# Nanobody replacements against a Mesorhizobium DUF6894 protein

The target was a DUF6894 domain-containing protein from Mesorhizobium.

Target sequence: MSNYRFEVIRNGQWLGDAWVDLGSLSEMRREALKALHDIAVDEMASSDLDETVTVSVHDEVGRPVYSATLSVSQTLPAIHHVGR

Starting nanobody, numbered sequentially along the chain: QVQLVESGGGLVQAGDSLRLSCAASGRTFSNNYMGWFRQALGKEREFVAVIIVNIGMKYYTDSVKGRFTISRDNAKNTVYLQMNSLKPEDTAVYYCARGESFDPRTYSPPEDYIYWGQGTQVTVSS

Predicted complex (target, then binder):
Amino acid sequence: MSNYRFEVIRNGQWLGDAWVDLGSLSEMRREALKALHDIAVDEMASSDLDETVTVSVHDEVGRPVYSATLSVSQTLPAIHHVGR
Amino acid sequence: QVQLVESGGGLVQAGDSLRLSCAASGRTFSNNYMGWFRQALGKEREFVAVIIVNIGMKYYTDSVKGRFTISRDNAKNTVYLQMNSLKPEDTAVYYCARGESFDPRTYSPPEDYIYWGQGTQVTVSS
């Protein structure tokens, strides 16, 4: 079991990090993609903007071991009739 | 030096919704997680949900998936548990708890949580 540092960058802005204990590299990859899924569902559903989220993972000595990015482009209906 | 205060419990009917809140006071935290546990009368305390506060990763016990949603407001140091489609088997005292190092294979066992609230009663009548 190893300790990994997960960090989140949203729209180019660092949001935070956390340490997570995992038993394998395959578990680490799965948890990083789960983090992207959770952020997308919870954060992007309340935003009208294009979103880019990256989860970066580093090992105990600070070496990068994984990174994944999710980008969402959103199109919302525009109101073309002024004065209504 | 850290206090956790639960609120939002009550008596409701099956099918209703409740939202629990857990406000943390004291020194600012980093690299930690907050979870919800529940204890029904005569049973052991069981894991319900947990969020890794800084990055928003979430985990749920199987019996609440799709009905309960954990969320956070880091500006208020508060974690929420939105409980929808409540069932009588959800009746329990709900406790919030806070820990530091997280293990997603076990959702971190209760002994890994350092701080505990006093609990809030949720009662779901049929």

Every structure and outcome here was computed, and none was measured at the bench.

## N54G

We began in CDR2 with N54G, and predicted binding was essentially unchanged. The asparagine had hydrogen-bonded to the backbone of target D17, whereas glycine only brushed target L15, G16 and D17. Elsewhere, binder S101 gained a hydrogen bond to target N3, and binder Y59 lost its packing against target E31. Gains and losses may have cancelled. The starting design remained the reference.

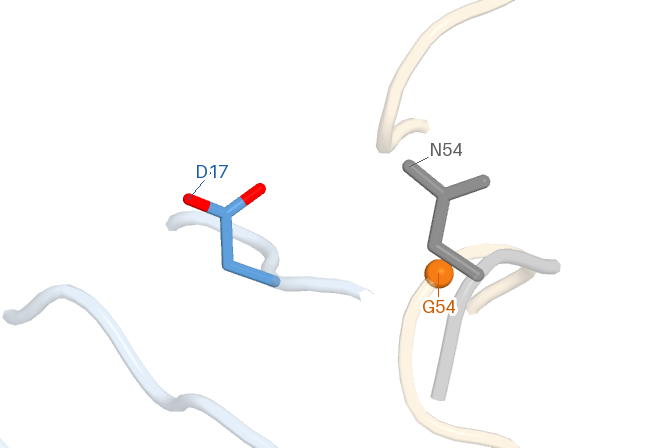
N54G beside target D17, with the old side chain gray, the new one orange and target residues blue. Throughout, dashed lines are the polar contacts of just the one model drawn; the text follows the consensus of the predictions, so the two can differ.

## G56S and F102Y

Predicted affinity fell with G56S in CDR2 and F102Y in CDR3. Binder G56 had grazed target D38, and binder F102 had formed a backbone-to-backbone hydrogen bond with target D21. The variant could not be placed reliably, so we could not tell which replacement was responsible. Neither was kept.

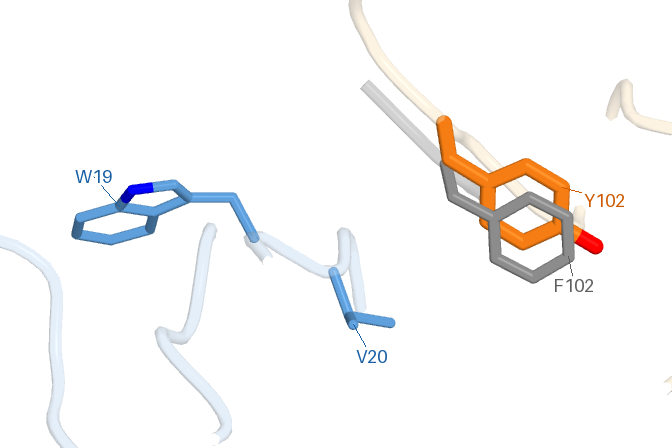
F102Y near target W19 and V20, with the variant laid onto the earlier pose.

## I52L and M57L

Two CDR2 replacements, I52L and M57L, improved predicted binding. Isoleucine 52 had only skimmed target A18 and V20, while leucine settled against A18. Methionine 57 had rested on target F6, E31 and A35, and its leucine successor lay against K34 and A35.

Around them, binder I55 picked up target F6, and binder N54 drew close to target G16 and D17. Binder Y59 and R105 lost packing against target E31 and E27, respectively. The hydrophobic side chains perhaps fitted better as a group. This variant became the reference.

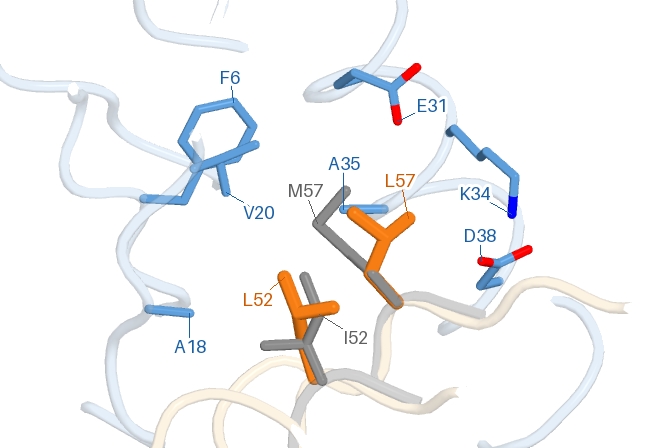
I52L and M57L among target F6, A18, V20, E31, K34, A35 and D38.

## N54G with L52 and L57

With both leucines present, N54G made predicted affinity rise. Asparagine had leaned on target G16 and D17 and hydrogen-bonded to the D17 backbone, while glycine just skirted that strand. Losing contacts does not explain a gain, though glycine may have eased crowding or backbone strain. Notice that the same replacement had been neutral in the starting design. This time it joined the reference.

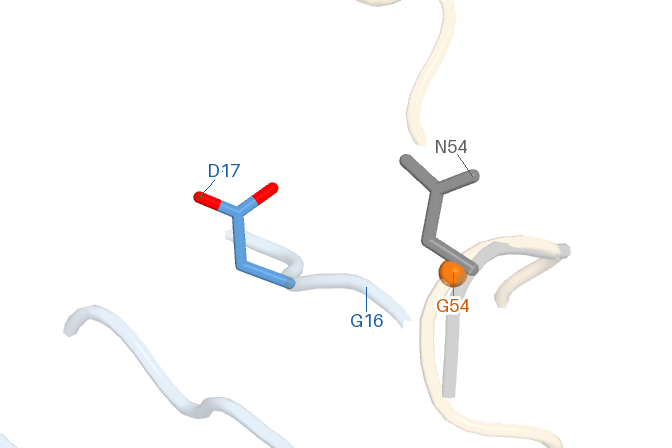
N54G next to target G16 and D17.

## N31R

In CDR1, N31R left predicted binding about where it was. Neither side chain held a consistent contact with the target in this comparison, so the added charge apparently had no partner. The reference kept N31.

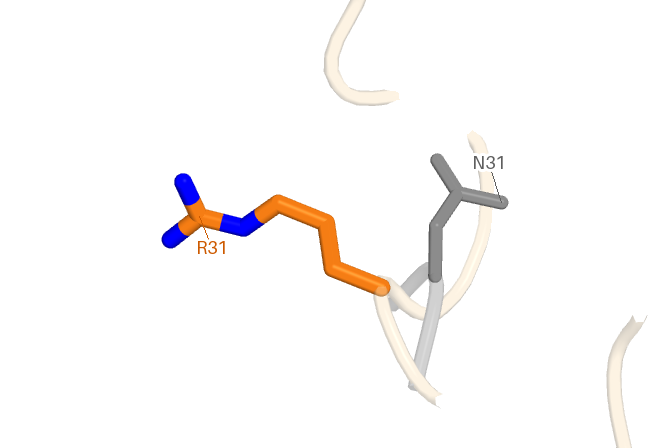
N31R, with no target residue close enough to draw.

## Y59F

Predicted affinity fell sharply with Y59F in CDR2. Tyrosine had hydrogen-bonded to target E31 and rested against target K34. Phenylalanine lacks the hydroxyl for that bond, and its ring lay against target V20 instead, with the nanobody in a different pose. The hydroxyl probably helped set the binder's orientation. Y59 stayed.

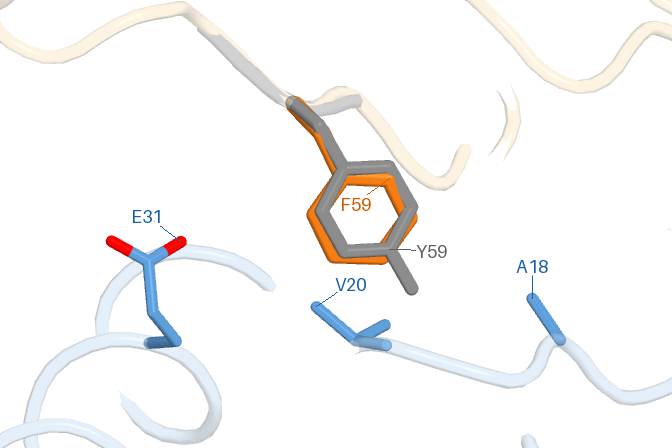
Y59F with target A18, V20 and E31, the old binder laid onto the new pose.

## K58R and I114D

Predicted binding improved when K58R in CDR2 was paired with I114D in CDR3. Lysine 58 had hydrogen-bonded through its backbone to target K34 and D38, and formed a salt bridge with target D42. Arginine kept all that and added packing and a salt bridge with target E43. Its broad, charged tip suits neighboring carboxylates on a helix.

Binder position 114 stayed clear of the target with either residue. Arginine was therefore the likelier contributor, but the two were never separated. Both entered the reference.

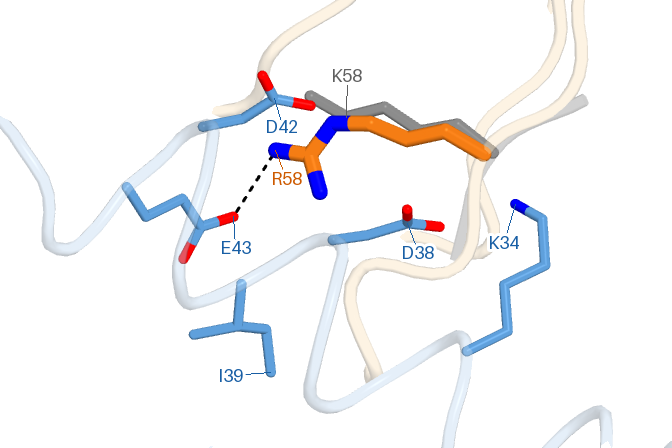
K58R facing target K34, D38, I39, D42 and E43.

## F102P

F102P, in CDR3, greatly reduced predicted binding. The backbone of F102 had hydrogen-bonded to that of target D21, and the proline variant had no trustworthy placement. Proline lacks an amide hydrogen and restricts the chain, so it may have disrupted this pairing with the target strand. The reference retained F102.

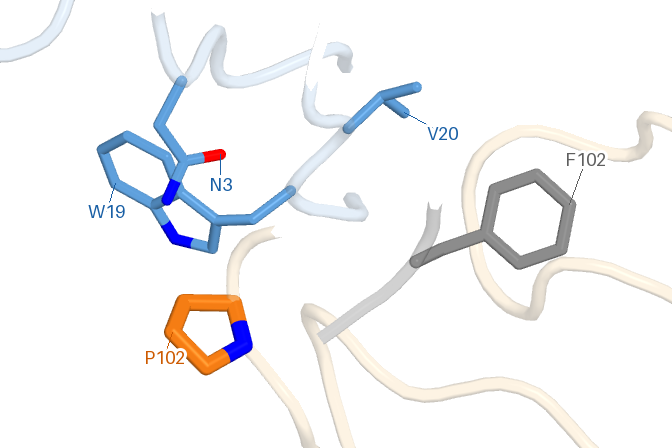
F102P near target N3, W19 and V20, with the variant laid onto the earlier pose.

## L52I

With L52I, a return to the starting residue, predicted affinity fell. Leucine had sat firmly against target A18, whereas isoleucine hardly reached it, and binder R58 also lost its packing against target E43. These side chains are isomers, so shape seemed to matter: leucine branches farther from the backbone. Here we had separate support for one half of the earlier leucine pair, and L52 stayed.

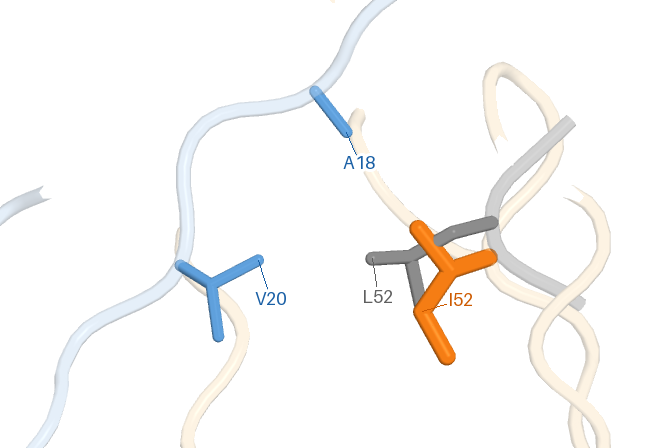
L52I beside target A18 and V20.

## G54S

Predicted binding was reduced by G54S. Glycine had lightly touched target V8, L15, G16 and D17, while serine pressed against G16 and D17. Closer contact again brought no benefit, suggesting that even a small side chain was awkward here. The reference was unchanged.

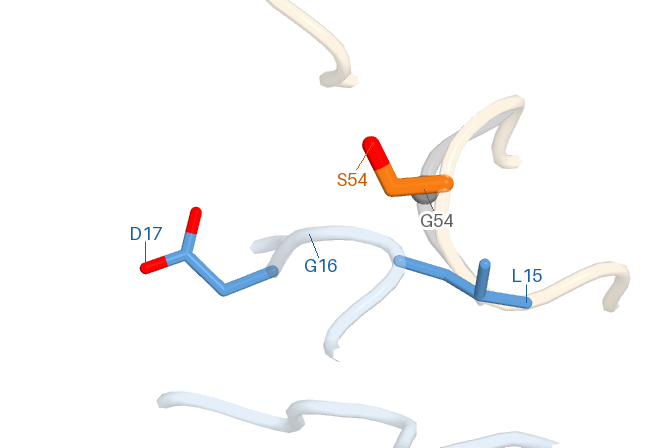
G54S alongside target L15, G16 and D17.

## L57Q and D103I

A steep fall in predicted affinity followed L57Q in CDR2 and D103I in CDR3. Leucine 57 had nestled against target K34 and A35, and aspartate 103 had grazed target M1 and D21. No dependable arrangement of the complex emerged. Polar glutamine might have spoiled the packing on the helix, or isoleucine might have disturbed CDR3. Both were dropped.

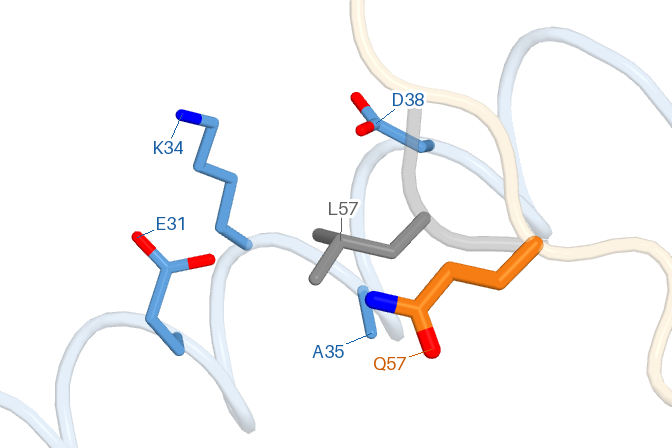
L57Q near target E31, K34, A35 and D38.

## G54Q

G54Q lowered predicted affinity. Where glycine had only brushed the target, glutamine lay against its G16 and D17. Asparagine, serine and glutamine had now all trailed glycine in designs carrying both leucines, consistent with limited room or a backbone shape that favored glycine. G54 remained.

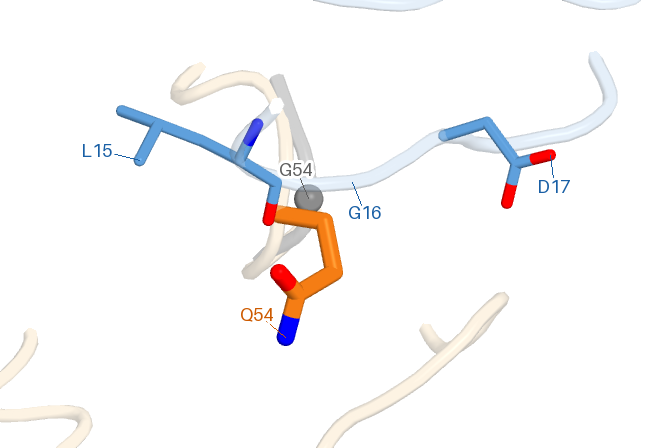
G54Q alongside target L15, G16 and D17.

## D103N

Predicted affinity rose with D103N in CDR3. Aspartate had been in light contact with target M1 and D21, and asparagine with D21 alone. Binder R105 also lost its packing against target M1. No new contact accounted for the gain, but removing a negative charge near acidic D21 plausibly relieved repulsion. This became the reference.

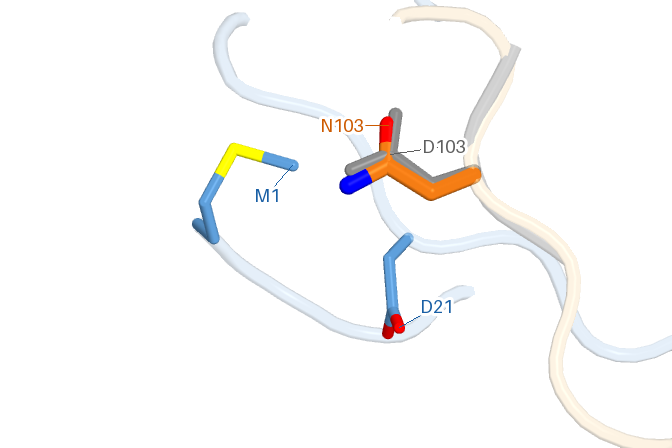
D103N near target M1 and D21.

## D112S

Another CDR3 aspartate replacement, D112S, made no appreciable difference to predicted binding. Neither residue engaged the target consistently, although binder P104 lost its packing against target V20. Removing a charge away from the interface seemed to offer little, and D112 stayed.

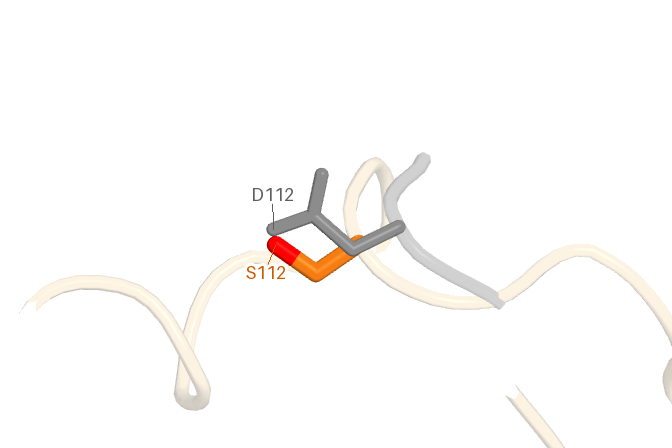
D112S, with no target residue within drawing range.

## R58W and N103D

Together, R58W and N103D reduced predicted binding severely. Arginine 58 had formed salt bridges with target D42 and E43, asparagine 103 had grazed target D21, and the variant's position on the target was now uncertain.

An earlier reference had differed from this variant only in having R58, so tryptophan was implicated beyond the cost of restoring D103. Its bulky, neutral ring cannot form those salt bridges. Neither replacement was kept.

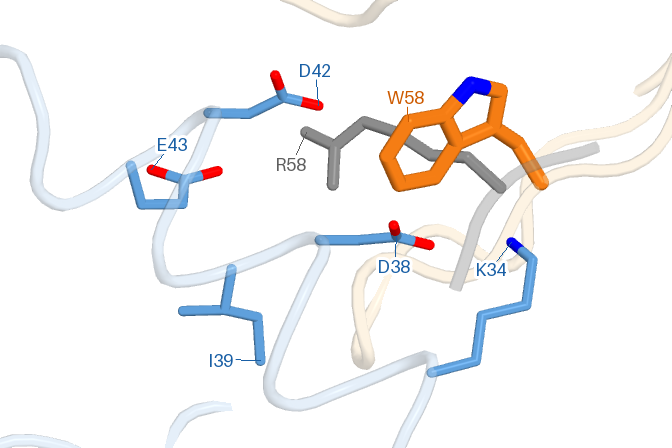
R58W facing target K34, D38, I39, D42 and E43.

## N31R and P109L

Predicted binding held roughly steady with N31R in CDR1 and P109L in CDR3. In this reference, binder N31 lay against target D17, A18 and W19. Arginine kept only D17, adding a salt bridge to it. Position 109 had no lasting target contact either way, and binder P104 lost its packing against target V20. The new salt bridge may merely have offset lost packing. The reference stood.

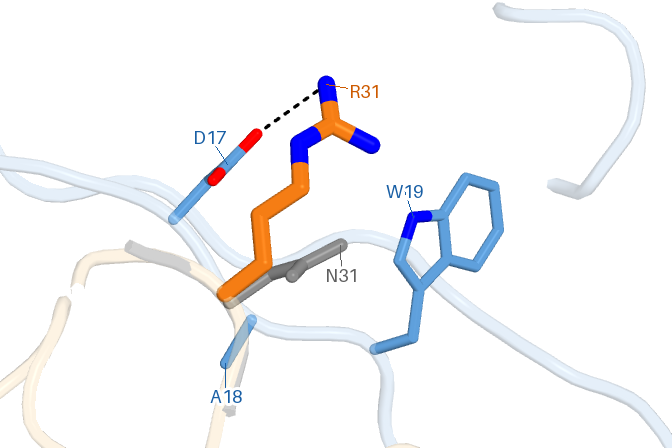
N31R beside target D17, A18 and W19.

## What the predictions favored

The best design overall was the reference established by D103N, carrying I52L, N54G, M57L, K58R, D103N and I114D. Its predicted binding was greatly improved over the start, and its interface was modelled with confidence.

Final sequence: QVQLVESGGGLVQAGDSLRLSCAASGRTFSNNYMGWFRQALGKEREFVAVILVGIGLRYYTDSVKGRFTISRDNAKNTVYLQMNSLKPEDTAVYYCARGESFNPRTYSPPEDYDYWGQGTQVTVSS

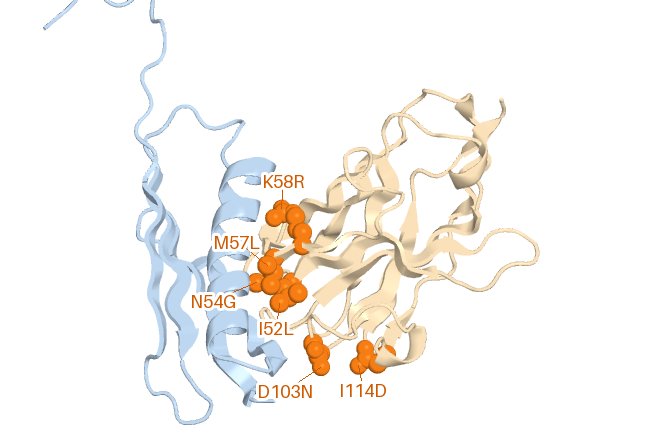
The final complex, with the target pale blue, the binder pale orange and side chains differing from the start as orange spheres.

Along the target's helix, the predictions favored positive charge and a well-placed hydroxyl. Binder R58 paired with target D42 and E43, binder framework R72 with E43, and binder R105 with target E27. Binder Y59 supplied the hydrogen bond to target E31.

Between helix and strands, they favored aliphatic side chains: binder L52 on target A18, binder I55 on target F6, V8, D17 and A18, and binder L57 on target K34 and A35. Binder P104 covered target V20 and E31.

Along the strands, the preferred design had glycine at binder position 54, N31 against target D17 to W19, the backbone of F102 bonded to target D21, and neutral asparagine beside it at 103.

The predictions argued against serine or glutamine at binder position 54, isoleucine at 52, tryptophan at 58, losing the hydroxyl at 59, proline at 102 and a negative charge at 103.